Design review of a minibinder against a Halobacillus DUF1642 protein

The target was the DUF1642 domain-containing protein from Halobacillus.

Target sequence: MTVKLRKVADELEMIMEEYMAFFDRETYEVVRFPPGMYDDAEMGEPYEARIDWLEEDWEIANKVVQNKERFVELPDKWDINEYEIIEGFSYSIKDEQVRTRVLNAIRGRGAFRRFREHIEYHGLLEDWYKYKSDWYAEIAREWCEEHDIPYEE

Starting binder sequence: SKEERILERKLAKAKNHMAMYTTWLAEVVKEYNEAVASGGSEEKLEEIIEDAMESINALQELDKKYARVQRQYNAAVEKRKREEGEEGLQ

The two are predicted to dock like this:
């Protein structure tokens, strides 16, 4: 049984905020829940749901905590420094003058905002999305290999 | 162990990530002081403060992440030591 790398990569791109995500070695599916639930479930605390949708998340979080060898945590936004992706793309720009302007724009605070502005101005958005997609696919591949998860392209 | 090496790499990445925001926060403080000295607009000063808060919030979340991964690493080390102690008996 194998997982598609694009599926893992898409999950990495989608869960960059507010969730922990785990790959289930038995079903080959990804489960998600808010990060605070993991800690609470590890402590054995009853979680008082404010809304019905949280009860489903709580059940999943407890299943994950109780079956730690079955569930493998996916990298989150703090494991994946998006600035590194931006910097890598910036160095890959073939036009030397554009490359220099973009590299200067991503120095210091406000780097993400200035990067987006320059990429749009120079007509590089499609190239950026392709580069980012490939970068996340590589992260997914390395993660699968690291955790001995069979995968296919 | 393999688990320990994975967690060590996660800790190193979080530390590098924190260093980036720490550097940016230091730059923001310098920029704020320069903007005040040069009579910068209220709008400019607010933008710099927002950037500072972004870095502070990121550092707080990274600190929580680091602490969690450190606990996982410590648990993995303890598990390995127990297993090695049991194998080394007699």
């Amino acid at each position: 049984m194998t997982v598609k790398l694009r599926k893992v990569a898409d999950e990495l791109e989608m869960i960059m905020e507010e969730y922990m995500a785990f790959f289930d070695r038995e079903t080959y599916e990804v489960v998600r829940f808010p990060p605070g639930m993991y800690d609470d479930a590890e402590m054995g605390e009853p979680y008082e749901a404010r809304i019905d949708w949280l009860e489903e998340d709580w059940e999943i979080a407890n299943k994950v905590v109780q079956n730690k060898e079955r569930f493998v945590e996916l990298p989150d936004k703090w494991d994946i420094n998006e600035y590194e992706i931006i910097e890598g793309f910036s160095y890959s720009i073939k036009d030397e003058q554009v490359r220099t302007r973009v590299l200067n724009a991503i120095r210091g605070r406000g780097a993400f905002r200035r990067f987006r502005e320059h990429i749009e101005y120079h007509g590089l958005l499609e190239d950026w999305y392709k580069y980012k997609s490939d970068w996340y696919a590589e992260i997914a591949r390395e993660w699968c290999e690291e955790h001995d998860i069979p995968y296919e392209e | 162990s393999k688990e320990e090496r994975i967690l060590e790499r996660k800790l190193a990445k979080a530390k590098n990530h924190m260093a980036m925001y720490t550097t940016w926060l230091a730059e923001v403080v310098k920029e704020y002081n320069e903007a005040v000295a040069s009579g910068g607009s209220e709008e400019k000063l607010e933008e710099i403060i927002e950037d500072a808060m972004e870095s502070i919030n990121a550092l707080q979340e990274l600190d929580k992440k680091y602490a969690r991964v450190q606990r996982q690493y410590n648990a993995a080390v303890e598990k390995r030591k127990r297993e090695e102690g049991e194998e080394g008996l007699q």

All structures and binding outcomes described here were computed by a model, and none was measured.

The first mutant carried I6->L, in helix 1 of the binder, where the isoleucine rested against target E146 and H147. Given this replacement, the model expected binding to be essentially unaltered. The leucine kept the contact with E146 and lost the one with H147, which suggested that touching H147 contributed little. The starting design remained the current lead.

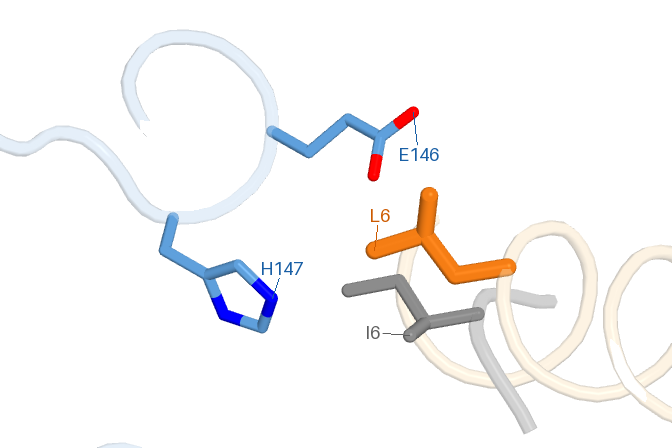
I6->L beside target E146 and H147, with the old side chain in gray, the new one in orange and target residues in blue. The close-ups each come from a single predicted structure, whose polar contacts are dashed; a bond that most other predictions lack is treated as absent in the text.

The binder was next altered by I6->K + W24->S + I48->L. I6 lay against target E146 and H147, W24 in helix 1 spread across target Y83, G108, R109, A111 and F112, and I48 in helix 2 grazed R109. The predicted grip stayed about as it was, and the replacements were dropped. K6 formed a salt bridge with E146, while S24 and L48 only brushed R109. Elsewhere, binder K13, Y21 and E61 gained contacts with target D79, W78 and K77, respectively, while binder K2 lost its bonds to target E146 and D148 and binder H17 left target N81. These gains and losses may have cancelled out.

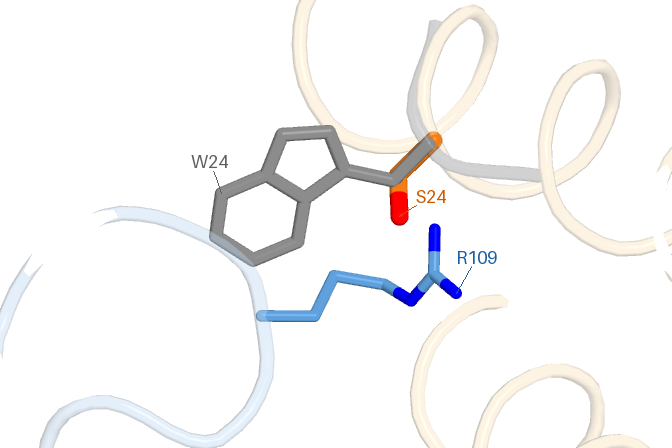
W24->S near target R109, with the old binder laid onto the new pose.

K44->Q replaced a helix 2 lysine whose positive charge sat close to that of target R109. This mutant was no different from the current lead in predicted binding and was set aside. The glutamine made no lasting contact with the target. Removing a like charge can help, but here the repulsion was probably mild, perhaps because a flexible lysine can turn toward solvent.

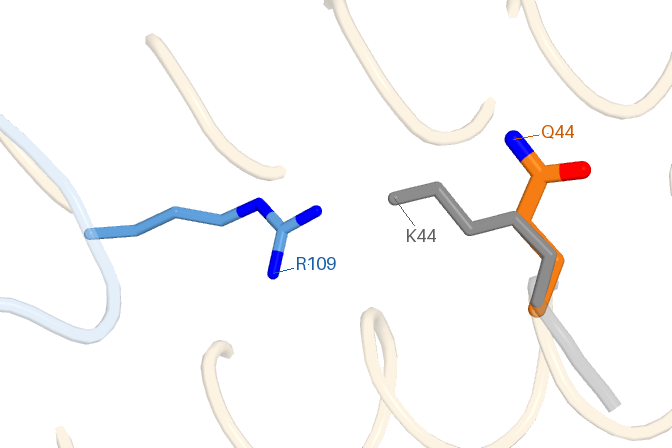
K44->Q beside target R109.

V28->I enlarged a helix 1 side chain that leaned on target R109. Per the model, it probably did not alter affinity, so the valine stayed. The isoleucine leaned on the same arginine, and its extra carbon apparently found nothing useful to cover.

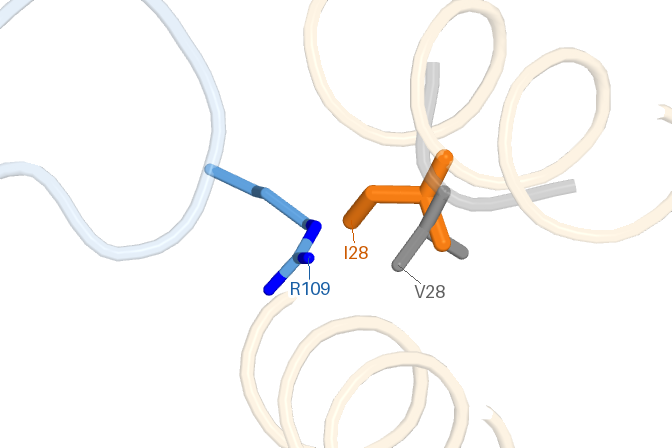
V28->I beside target R109.

V29->T changed the next residue along helix 1, which had no sustained contact with the target. Its computed effect on binding was null, and it was not kept. The threonine did not engage the target either, so its hydroxyl presumably had no partner across the interface.

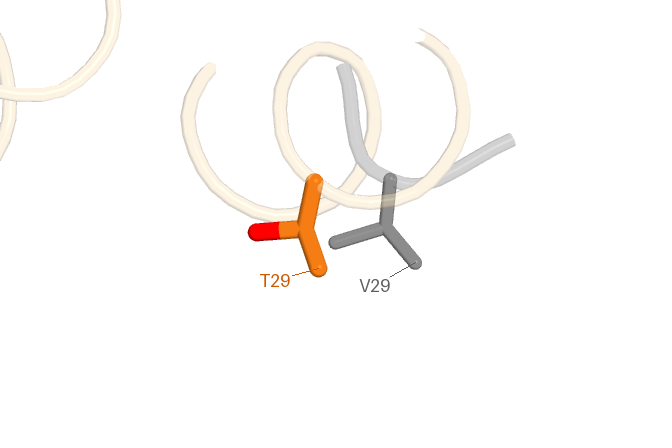
V29->T, with no target residue close enough to be drawn.

W24->E put an acidic side chain in place of the tryptophan that covered target Y83, G108, R109, A111 and F112. Given this replacement, the model expected improved binding, and the mutant became the current lead. The glutamate lay against R109 alone. Binder K13 now touched target D79 and hydrogen-bonded to its backbone, and binder Y21 met target W78, while binder H17 and M20 lost target N81 and M20 also lost Y83. A negative charge may have suited the surroundings of R109, although no salt bridge appeared. The K13 and Y21 contacts had also arisen in the mutant containing W24->S, so less bulk here may have let helix 1 settle differently, without that alone ensuring a gain.

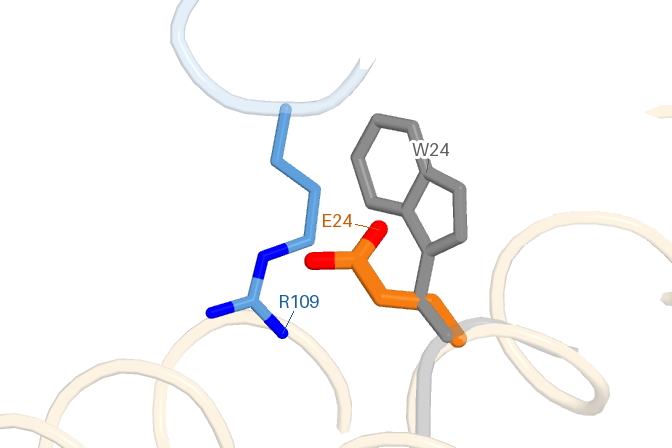
W24->E near target R109, with the old binder laid onto the new pose.

The next mutant combined K13->N + I48->L + E78->A. K13, in helix 1, touched target D79 and bonded to its backbone, whereas I48 and E78 in helix 2 had no stable target partners. The modelled grip was left much as it had been, and the current lead stood. N13 only skimmed target W78 and D79, and L48 skimmed R109. The hydrogen bond from K13 therefore seemed dispensable, unless the other replacements made up for it.

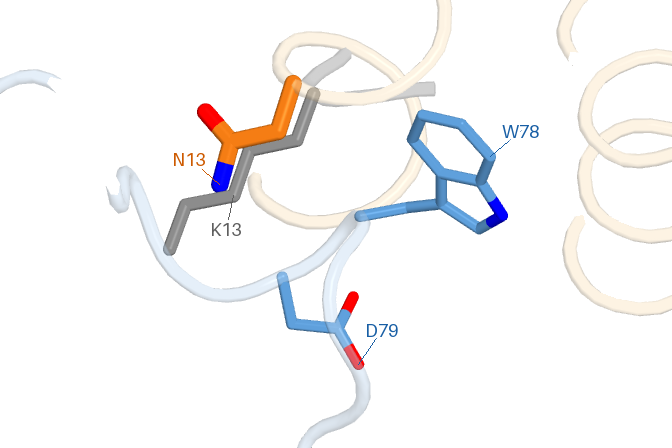
K13->N beside target W78 and D79.

R68->V shortened a helix 2 residue that, in the current lead, lay against target M20 and Y38 and formed salt bridges with target D39 and E73. This mutant was predicted to be a far weaker binder and was discarded. The valine held no target contact, and the binder shifted its pose. Binder K10 lost its salt bridge to target D79 and K13 lost its hold on the same residue, while binder H17 and M20 regained target N81 and Y83, respectively. The long, positive arginine had probably anchored the binder to an acidic patch that valine could neither reach nor complement.

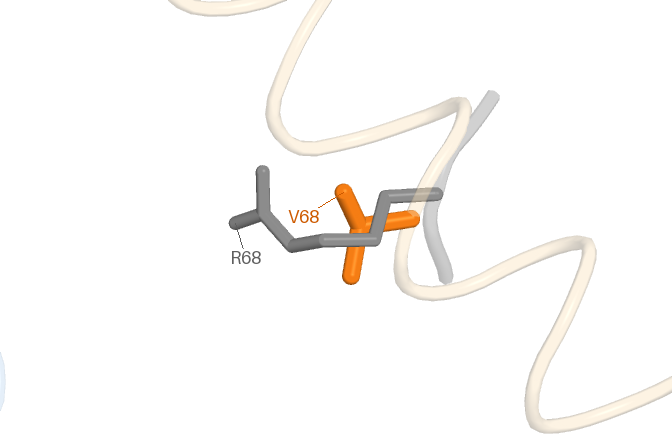
R68->V, with the old binder laid onto the new pose and no target residue near enough to be drawn.

K10->H + E31->D + K79->E changed three salt-bridging residues. In helix 1, K10 paired with target D79 and E31 with target R109, and in helix 2, K79 paired with target E69. Per the model, the combination probably lowered affinity by a wide margin, and it was not carried forward. H10 still touched D79 but without a salt bridge, D31 kept the bridge to R109, and binder E79 had no regular partner. Trading two lysines for a mostly neutral histidine and an acid likely suited this acidic surface poorly, though no single replacement could be blamed.

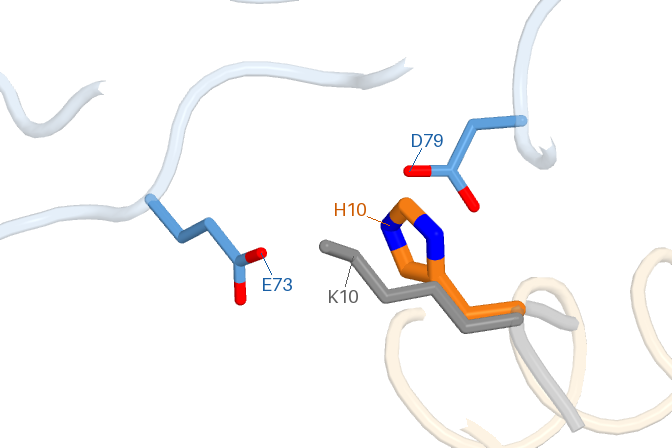
K10->H beside target E73 and D79.

K13->M exchanged the lysine that touched target D79 and bonded to its backbone for an uncharged residue of similar length. The computed effect on binding was favorable, and this mutant, which also carried E24, became the current lead. The methionine stayed against D79 without the hydrogen bond. Binder H17 gained a hydrogen bond to the backbone of target I80, and binder R68 lost touch with target M20. A long nonpolar chain may have filled this spot without the cost of partly burying a charge, whereas the shorter asparagine tried earlier had hardly reached it.

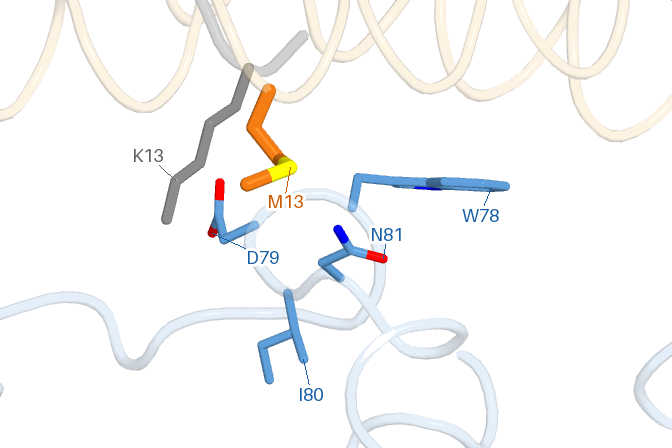
K13->M among target W78, D79, I80 and N81.

K15->E + E24->W + V28->A fell entirely within helix 1. K15 had no persistent target contact, while E24 and V28 both rested on target R109. Given these replacements, the model expected better binding, and all three passed into the current lead. W24 again covered target Y83, G108, R109, A111 and F112, A28 only grazed R109, and E15 stayed off the interface. Binder E27 gained a hydrogen bond to the R109 backbone, and binder M20 and E47 settled against target Y83 and R113, respectively. Since glutamate had earlier outperformed tryptophan, the preference at position 24 seemed to depend on context. Alanine one helical turn away may have made room for the ring, but M13 or E15 could also have mattered, and no mutant separated these possibilities.

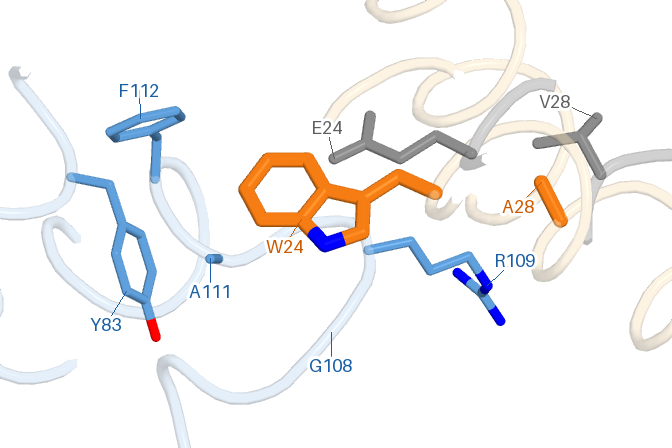
E24->W and V28->A beside target Y83, G108, R109, A111 and F112.

The binder was then altered by K2->M, at the start of helix 1, where the lysine touched target E146, bonded to its backbone and formed a salt bridge with target D148. The predicted grip was about the same, and the lysine was retained. The methionine made only glancing contact with E146. The lost bonds were probably worth little, as is common at the exposed end of a helix.

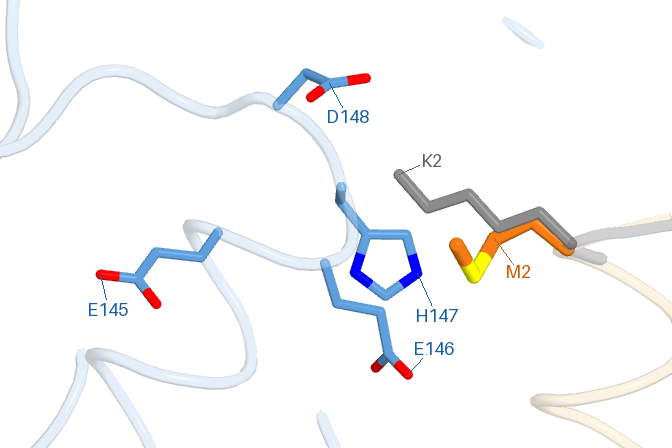
K2->M beside target E145, E146, H147 and D148.

K79->L replaced a helix 2 lysine that by now only brushed target E69. The mutant was about level with the current lead in modelled binding and was not adopted. The leucine had no settled contact, and there had apparently been little to lose. This hinted that position 79 was not the main cause of the earlier drop with K10->H + E31->D + K79->E, although both the background and the new residue differed.

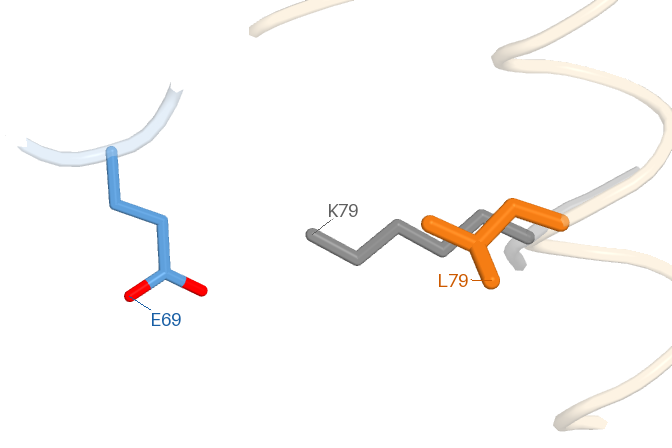
K79->L near target E69.

E61->M changed a helix 2 glutamate that lay against target W78 and hydrogen-bonded to it. Per the model, affinity was probably unchanged, and the current lead was kept. The methionine touched target E17 and W78, while binder Y21 lost its contact with W78. The new packing may have roughly repaid what was lost.

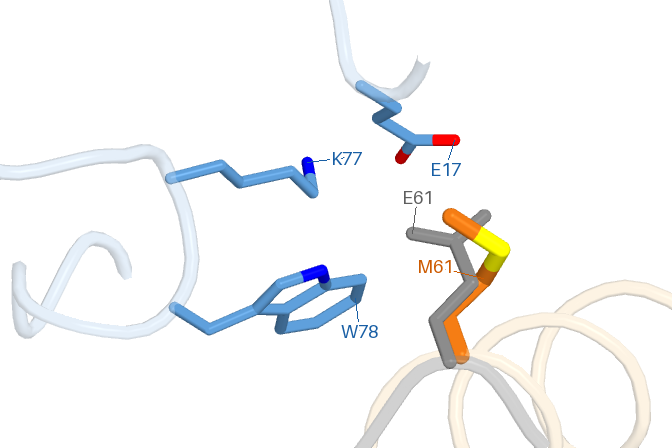
E61->M beside target E17, K77 and W78.

Y21->I swapped a helix 1 aromatic ring that rested on target W78 for a smaller, branched side chain. Its predicted effect on binding was unfavorable, so the tyrosine stayed. The isoleucine still touched W78, but binder M20 lost target Y83, and binder W24 lost target Y83 and A111. The tyrosine may thus have helped hold this stretch of helix where its neighbors could reach the target.

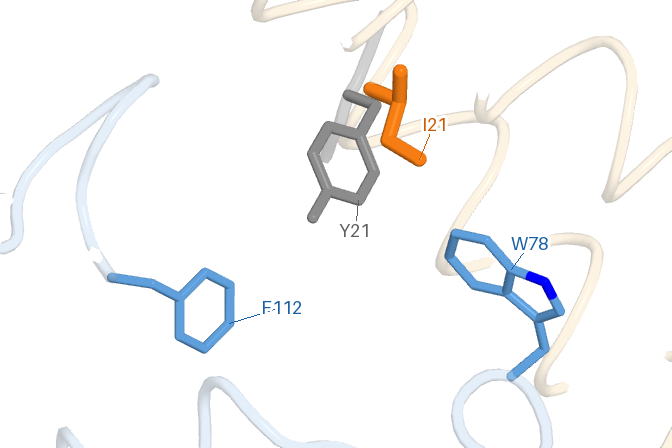
Y21->I with target W78 and F112.

The best design overall was the one reached with K15->E + E24->W + V28->A. Because position 24 had returned to tryptophan, it differed from the start only by K13->M + K15->E + V28->A. It was predicted to bind far better than the start, and its interface was modelled with confidence.

Final binder sequence: SKEERILERKLAMAENHMAMYTTWLAEAVKEYNEAVASGGSEEKLEEIIEDAMESINALQELDKKYARVQRQYNAAVEKRKREEGEEGLQ

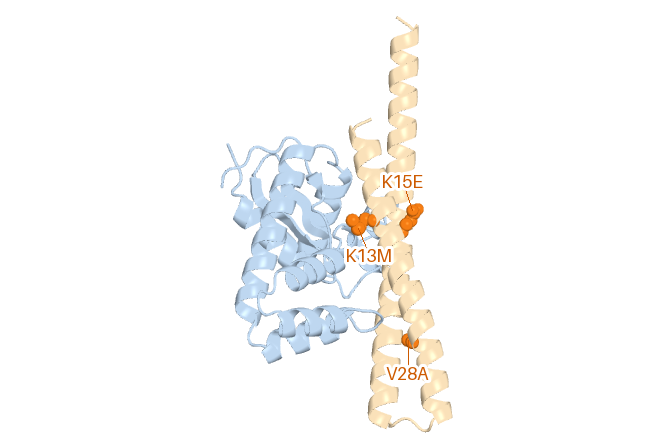
The whole final complex, with the target in pale blue, the binder in pale orange and the side chains that differ from the start as orange spheres.

Taken together, the predictions favored long, positive side chains facing the target's acidic surface. In the final design, binder K10, K65, R68 and R71 formed salt bridges across target D39, E73, D76 and D79, and the evidence was most direct for R68. Target R109 and R113 were met by the opposite charge, from binder E31, E47 and D51, although no mutant tested the removal of those charges.

Between these charged regions, the predictions favored nonpolar and aromatic packing: methionine at binder position 13 against target D79 and N81, and tyrosine at 21 against target W78. Binder H17, A58, E61, L62 and K65 also surrounded W78, with H17 bonding to the target backbone. Tryptophan at 24, over target Y83 and F112, was favored in the company of M13, E15 and A28, but not in the starting background. The replacements tried alone at binder positions 2, 6, 29, 44, 61 and 79 made little predicted difference. The model argued against trading R68 or Y21 for a small branched residue, and against a combination that stripped positive charge from positions 10 and 79 while shortening E31.